# Mutations in a nanobody against 6-phosphogluconate dehydrogenase

The target was the NAD(+)-dependent, decarboxylating 6-phosphogluconate dehydrogenase (gndA) of *Haloferax volcanii*.

Target sequence: MQLGVIGLGRMGRIVVDRVLDAGHEVVAFDLSAEAVAAAADAGAEPADSVADLVDRLGDDKRIWLMVPAGDAVDATLDDLDPHLDGDDVVVDGGNSHFEESVRRAEACSAAYLDCGTSGGPAGAELGFSLMVGGPQWAYDELTPVFDAVATGPDGHGHMGDSGSGHYVKMVHNGVEYALMQAYGEGFELLAEGRYDLDLESVAKTWNNGAVIRSWLLELCEEAFREEGSDLGDVDDHVAGGSTGTWTVQEALEQEVPVPLIYQSLAERFGSRADDRFSRRLANRLRYGFGRHEVARKDD

Starting nanobody, numbered sequentially: QVQLVETGGGLVQPGGSLRLSCTASGFTFSKYAMNWVRQAPGKGLEWLSLISYDGGNTIYADSVKGRFTISRDNAKNTLYLQMNSLQPDDTAVYFCARLTFKENPYTGHRWPTFDVWGQGTQVTVSS

Computed backbone of the complex, before any changes:
């Protein structure tokens, strides 16, 4: 089939390359002329604009968006919408919040599929895990494309109604936060515990038959191999957290307890603060209440 | 050396018009999408408009849609902003900026950012 792809960063190029390798045709556009030229060298048909891309597509347009989340998605949809009708399909493969995807699905003249995409740059070789929300018929029409982009036939699925794809992906990232925190705590105990351990060897051993094996644990093994068991000069400041925040907000809205996910997010926030006011006050209160010795910052 | 230089700012009465120019040098102008951004006194940066590298795609912020027109002349390495129906709250320093992208190395997703900025030109709308 013929697929339009808008957004040719690393992730968009993976989509282009995998769809081409499966024997489909691609019309590609990006705001970077270099990115368009690179996609053309790989076998895509270059487009000079969104309008040009639409003109090169036949009837029943199938368009995959891989643009930055936020205003870029809305701007791209505004450019597309005058050329779209109800027989067309747009896939949002980015990292949008699920409520924005619901809004966009309601406003879009085409059928809108929100596609949570997991696997990062490794998707080039391994394929992605795709969590797709929106109309069933549109998902079914795009199955040949999803087969090409995903790890395999089981690497993609129709989650449910509009927004459910980005919703499931959001929750996946919340679970990922909790798992990262749990691995981090376990390895910290091993690193600071009573034995002198090779943490690369521990992670390798665990990932070869233990019940906690995972891709995240494989990345732990890699991190210890590259940085050493003490993690060298890796900083303890943990950035990010938007999808983890979204997961906790949704859990609060739905009154579903997610204490491990919430705590993992709180640990990220705590990692960004030196000199915690709450601890300074707690320490001072020990002096004021029980006359305990107060540690001063210069001690 | 990569450089952007804005001209065409000045004082104008409410309802008036101005045309800003941005001359590029030191890079292949026709390979880059270009932007206009402004900063009102005491405020943060406000993105206004983008034009694709060949001029075929233009995008506007809601605050200026219908009043401002972005264009480019790749033969002259020049970006333009035609500003009509100017109001006092359009008073700002106006910058042209070259679009590039940053990428999260772990997720592979990217963000637009501006890697080259002009020094800016002052636009004042006052009666």
């Amino acid at each position: 089939m013929q697929l339009g792809v808008i957004g040719l960063g690393r992730m968009g190029r993976i989509v282009v390359d995998r769809v081409l390798d499966a024997g489909h045709e691609v019309v590609a556009f990006d705001l970077s002329a270099e990115a368009v030229a690179a996609a053309a060298d790989a076998g895509a048909e270059p487009a000079d604009s969104v309008a040009d891309l639409v003109d090169r597509l036949g009837d029943d347009k199938r368009i995959w968006l891989m643009v930055p989340a936020g205003d870029a998605v809305d701007a791209t949809l505004d450019d597309l919408d005058p050329h779209l009708d109800g027989d067309d399909v747009v896939v949002d493969g980015g990292n949008s919040h699920f409520e924005e995807s619901v809004r966009r699905a309601e406003a879009c003249s085409a059928a809108y599929l929100d596609c949570g995409t997991s696997g990062g740059p490794a998707g080039a070789e391994l394929g992605f895990s795709l969590m797709v929300g929106g109309p069933q018929w549109a998902y079914d029409e795009l199955t040949p494309v999803f087969d090409a982009v995903a790890t395999g036939p089981d690497g993609h699925g129709h989650m449910g109604d509009s927004g459910s794809g980005h919703y499931v992906k959001m929750v996946h990232n919340g679970v990922e936060y909790a798992l990262m925190q749990a691995y981090g705590e376990g390895f910290e105990l091993l690193a600071e515990g009573r034995y002198d351990l090779d943490l690369e060897s521990v992670a390798k051993t665990w990932n070869n038959g233990a019940v906690i094996r995972s891709w995240l644990l494989e990345l732990c093994e890699e991190a210890f191999r590259e940085e050493g068991s003490d993690l060298g000069d890796v900083d303890d400041h943990v950035a990010g957290g938007s999808t983890g925040t979204w997961t906790v907000q949704e859990a609060l809205e739905q009154e579903v307890p997610v204490p491990l996910i919430y705590q993992s997010l709180a640990e990220r926030f705590g990692s960004r603060a030196d000199d915690r006011f709450s601890r300074r006050l707690a320490n001072r209160l020990r002096y004021g209440f029980g006359r305990h010795e107060v540690a001063r910052k210069d001690d | 050396q990569v450089q952007l230089v804005e001209t065409g700012g000045g004082l104008v009465q409410p309802g008036g018009s101005l045309r800003l120019s941005c001359t590029a040098s030191g890079f292949t102008f026709s390979k880059y999408a270009m932007n206009w951004v402004r900063q009102a006194p005491g405020k943060g940066l406000e993105w206004l408009s983008l034009i694709s590298y060949d001029g075929g795609n233009t995008i506007y912020a809601d605050s200026v849609k219908g009043r401002f027109t972005i264009s480019r002349d790749n033969a002259k390495n020049t970006l333009y902003l035609q500003m009509n129906s100017l109001q006092p709250d359009d008073t700002a320093v106006y910058f042209c900026a070259r679009l590039t992208f940053k990428e999260n190395p772990y997720t592979g997703h990217r963000w637009p950012t501006f890697d080259v900025w002009g020094q800016g030109t002052q636009v004042t709308v006052s009666s």

All structures and effects described here were predicted, and none was measured.

## Step 1: G56I and P112I

When G56I and P112I were modeled together, the complex was about as stable as with the starting design, which remained the reference. In CDR2, binder position 56 traded a glancing contact with target S49 for one with D48. In CDR3, isoleucine lay against target P68, as proline had. Binder N57 gained contacts while Y53 lost some, so the changes may have canceled out.

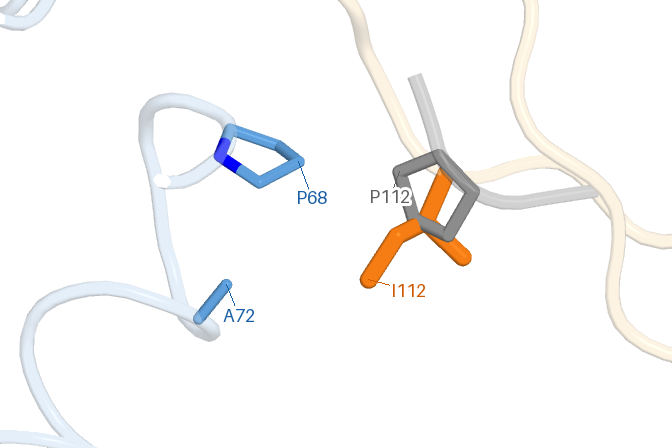
P112I beside target P68 and A72, with the old side chain gray, the new one orange and target residues blue. Only one of the repeated predictions is pictured each time, with dashes for its possible hydrogen bonds; the text follows the consensus of the predictions, so the two can differ.

## Step 2: K31V and T107M

On a quick pass, K31V with T107M seemed to hurt predicted binding badly. Binder K31, in CDR1, had only grazed target A33, and T107, in CDR3, had brushed target M11, G120 and P121. The variant could not be placed reliably on the target, and those light contacts did not explain why. Neither mutation was kept.

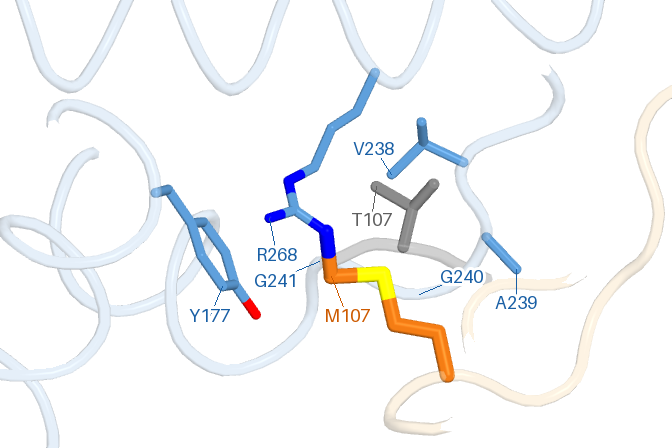
T107M, with the old binder laid onto the new pose, near target Y177, V238 to G241 and R268.

## Step 3: Y53W and P112Y

The predicted grip of the Y53W and P112Y variant tightened greatly, making it the reference. In CDR2, tryptophan kept tyrosine's contacts with target L31, S32 and A33, reached F29 and D48, and hydrogen-bonded to the D30 backbone. Binder Y112 still met target P68 and added L31 and A72.

The larger aromatic side chains probably covered the hydrophobic surface around target L31 more fully, although neither mutation could be credited alone. Binder N57 also gained a hydrogen bond to the target V50 backbone.

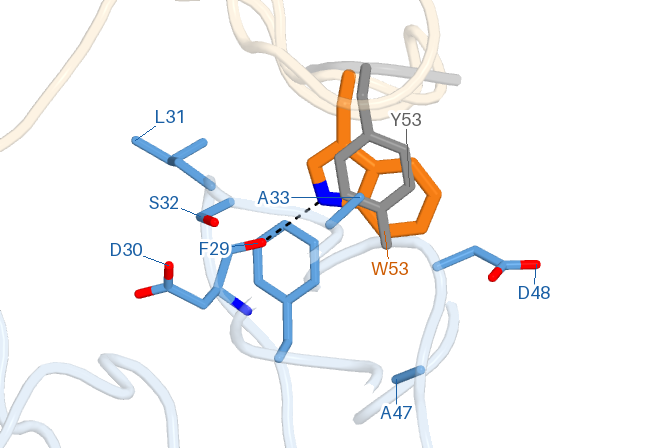
Y53W beside target F29 to A33, A47 and D48.

## Step 4: A33V

Introducing A33V gave far looser predicted binding, and the mutation was dropped. The binder's A33, in CDR1, had sat just within reach of target L31. With valine, no dependable pose emerged. Its branched side chain may have crowded a spot already served by binder L50, W53, L99 and Y112.

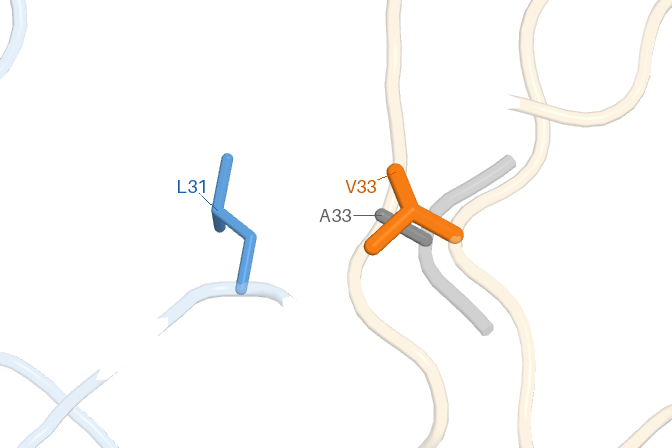
Binder mutation A33V beside target L31.

## Step 5: G56I

When G56I was modeled alone, the complex was strongly destabilized, so glycine stayed. Binder G56 had only skimmed target S49, yet the variant had no trustworthy pose. The same mutation had been tolerated alongside P112I in step 1. Its cost therefore seemed to depend on the rest of the binder, perhaps because a CDR2 carrying W53 had less freedom to adjust.

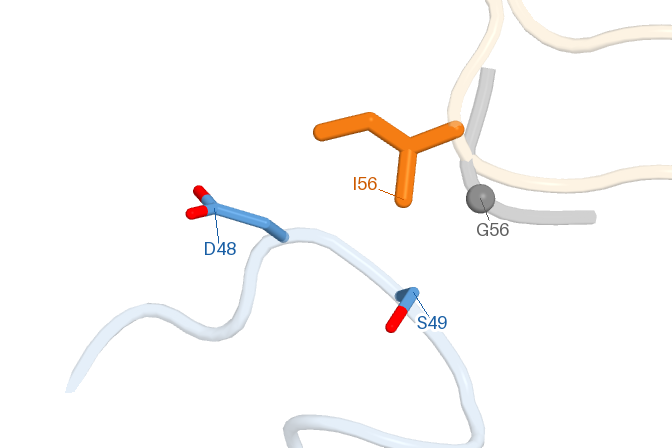
G56I beside target D48 and S49.

## Step 6: E103I

A quick pass on E103I suggested a large loss of predicted binding. In CDR3, E103 had rested against R10 of a target helix and formed a salt bridge with it. Isoleucine offered no charge to pair with arginine, a likely reason why the variant found no convincing placement. The reference kept E103.

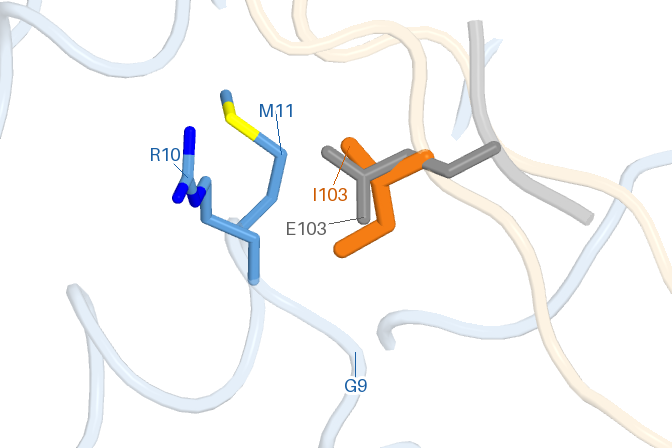
E103I beside target G9, R10 and M11.

## Step 7: D54G

The D54G variant's modeled grip tightened, and it became the reference. In CDR2, D54 had held a negative charge close to target D48, whereas glycine made no lasting target contact. Relief of that repulsion probably explained the gain, though added backbone flexibility could also have helped. Binder A33 now settled against target L31, and binder W53 reached target V36.

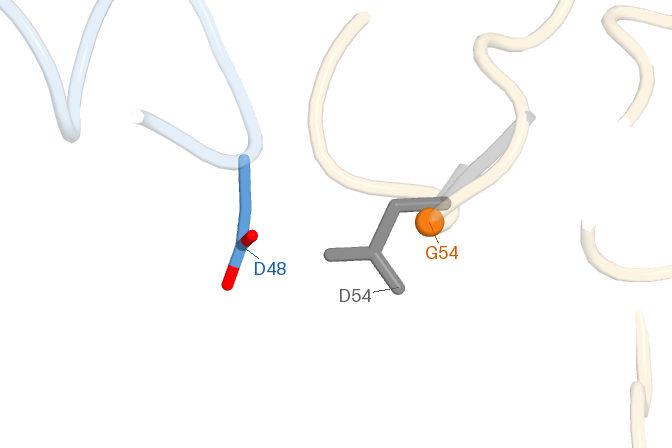
D54G beside target D48.

## Step 8: E103D and G108E

With E103D and G108E introduced, predicted binding was much looser, and both were discarded. Aspartate, one carbon shorter than glutamate, lost binder position 103's hold on target R10. Binder E108 formed its own salt bridge to R10 and pressed against target M11, G120 and P121, where glycine had made little contact. A bridge from another position apparently could not replace the original, although E108 may have carried its own cost.

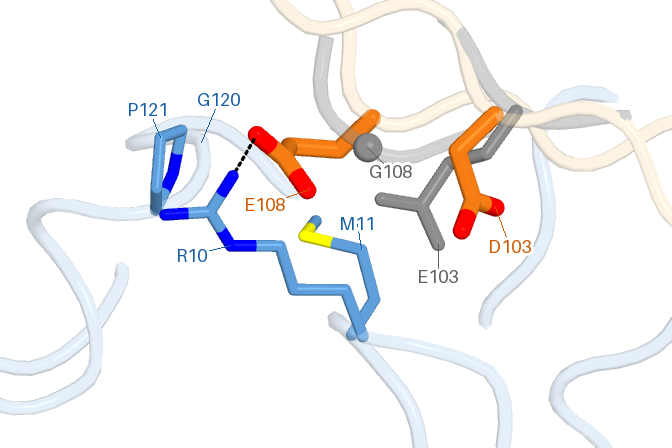
G108E and E103D with target R10, M11, G120 and P121.

## Step 9: H109T

When H109T was modeled, the stability of the complex was essentially unaffected, and the reference stood. In CDR3, histidine had leaned on target loop residue N95, which the smaller threonine hardly reached. Binder K31 and E103 gained hydrogen bonds to the target backbone. Either these compensated or the histidine had contributed little.

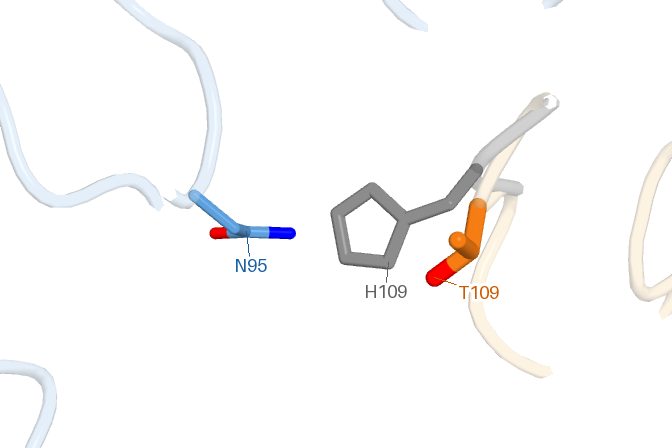
H109T beside target N95.

## Step 10: P105I and H109F

At a quick pass, P105I with H109F seemed neutral for predicted binding, so neither was carried forward. Binder position 105, in CDR3, stayed at the fringe near target P121. Phenylalanine at 109 kept target N95 and added M11, M66 and G94, but the contacts that binder A33 and W53 had gained in step 7 disappeared. Broader local packing did not guarantee a better design.

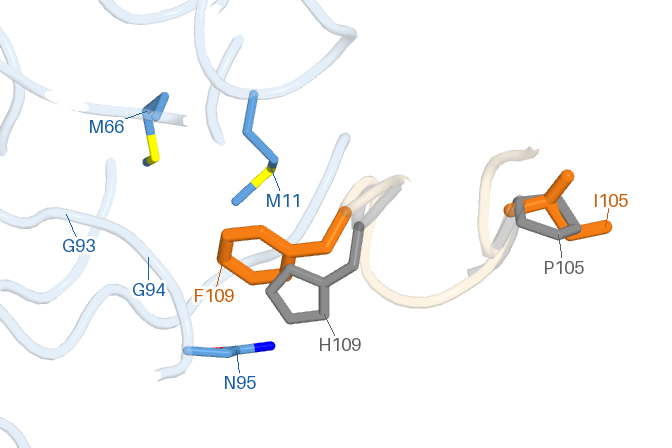
H109F and P105I with target M11, M66 and G93 to N95.

## Step 11: I59Y and H109Y

The computed grip of the I59Y and H109Y variant tightened, and it replaced the reference. In CDR2, Y59 retained isoleucine's contact with target helix residue A75 and extended to D79, forming a hydrogen bond. Binder Y109 kept target N95, added M11 and G94, and hydrogen-bonded to the G93 backbone.

Each tyrosine offered a ring for packing and a hydroxyl for a polar partner. That combination plausibly suited these partly polar surfaces, but the share due to each mutation was not isolated.

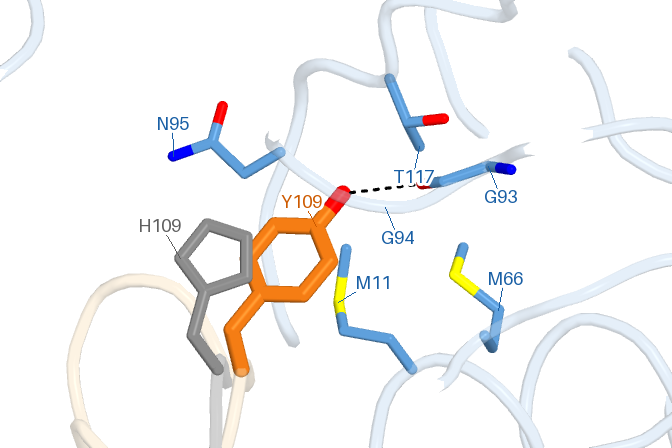
H109Y among target M11, M66, G93 to N95 and T117.

## Step 12: G108I and Y109M

Introducing G108I and Y109M left predicted binding steady and the reference unchanged. Methionine preserved the packing against target M11, G94 and N95 but lost the hydrogen bond to G93. Binder I108 made firmer contact than glycine had, covering target R10, M11, G120 and P121, which may have offset that loss.

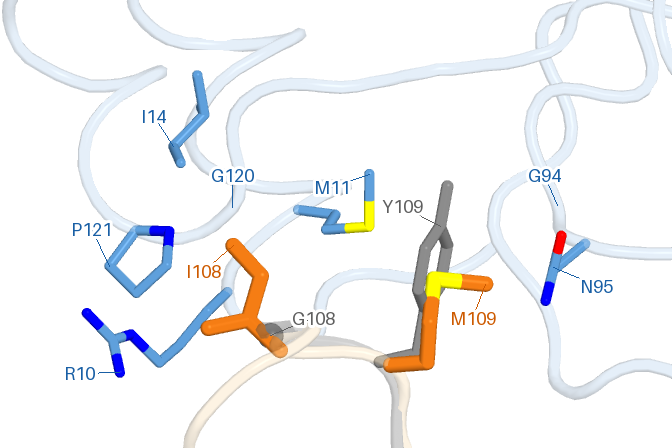
Y109M and G108I among target R10, M11, I14, G94, N95, G120 and P121.

## Step 13: T107Y and R110Y

When T107Y and R110Y were modeled, the complex was destabilized, and the pair was set aside. Binder Y107, like threonine, made only faint contacts. Further along CDR3, Y110 replaced arginine's salt bridge to target D30 with a hydrogen bond, bonded to the M66 backbone, and added packing against V67 and P68. Neighboring binder Y109 lost its hold on target M11 and G93. Losing the charge pair may have outweighed the gains, but T107Y could also have contributed.

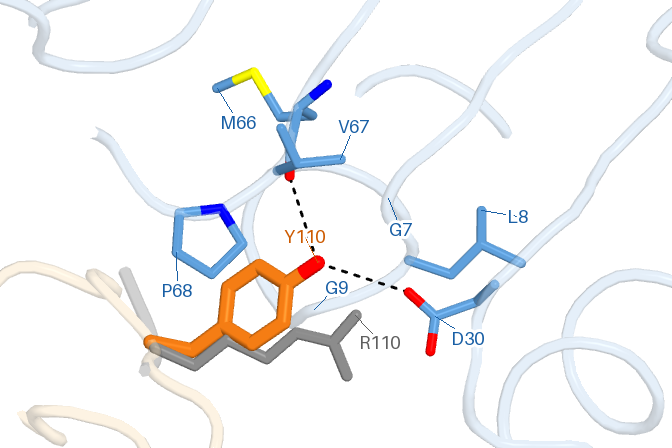
R110Y among target G7 to G9, D30 and M66 to P68.

## Step 14: T107I

A quick pass on T107I pointed to weaker predicted binding, so threonine stayed. Both side chains merely brushed target M11, G120 and P121, which left the result unexplained locally. The cost may have been indirect: despite new hydrogen bonds to target R10, binder E103 lost its packing there, and binder N57 lost contact with target F29 and S49.

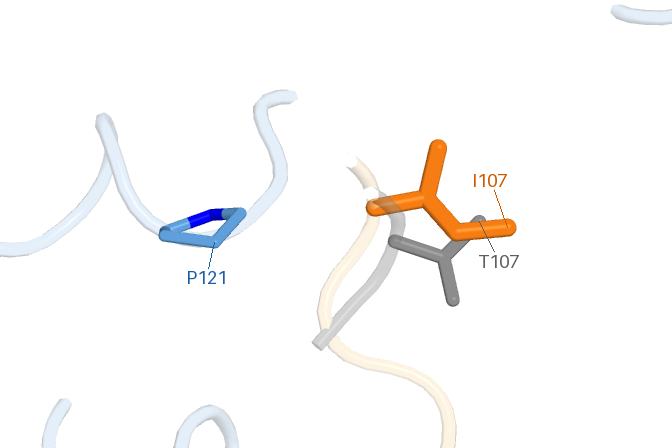
T107I beside target P121.

## The final design and the target's preferences

The best design came from step 11. It carried Y53W, D54G, I59Y, H109Y and P112Y, and was predicted to bind far better than the start, with a confidently modeled interface.

Final sequence: QVQLVETGGGLVQPGGSLRLSCTASGFTFSKYAMNWVRQAPGKGLEWLSLISWGGGNTYYADSVKGRFTISRDNAKNTLYLQMNSLQPDDTAVYFCARLTFKENPYTGYRWYTFDVWGQGTQVTVSS

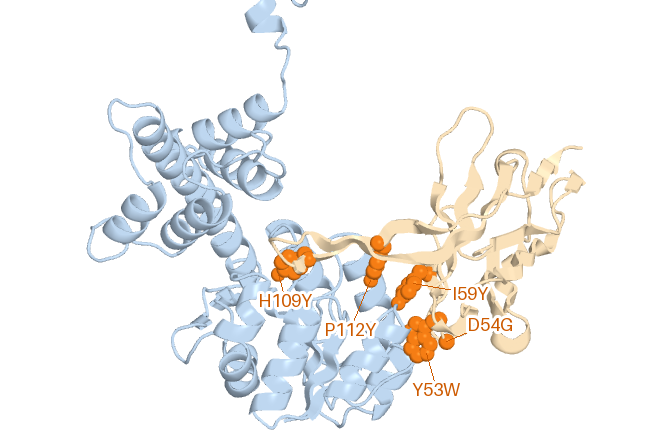
The whole final complex, with the target pale blue, the binder pale orange and side chains that differ from the start as orange spheres.

The predictions favored large aromatics at binder positions 53 and 112, joining L50 and L99 around target L31. They also favored the tyrosine pair at 59 and 109, hydrogen-bonded to target D79 and G93, although 109 tolerated several side chains. Binder N57 supplied polar links to target V50 and D79. Charge matching was preferred: glutamate at 103 for target R10, arginine at 110 for target D30, and glycine rather than aspartate at 54 near target D48.

The predictions disfavored shortening or neutralizing binder E103, placing valine at binder position 33, and adding isoleucine at 56 once W53 and Y112 were present. Every variant with a larger residue at 107 also fared worse, so small side chains were the safer choice at 33, 56 and 107.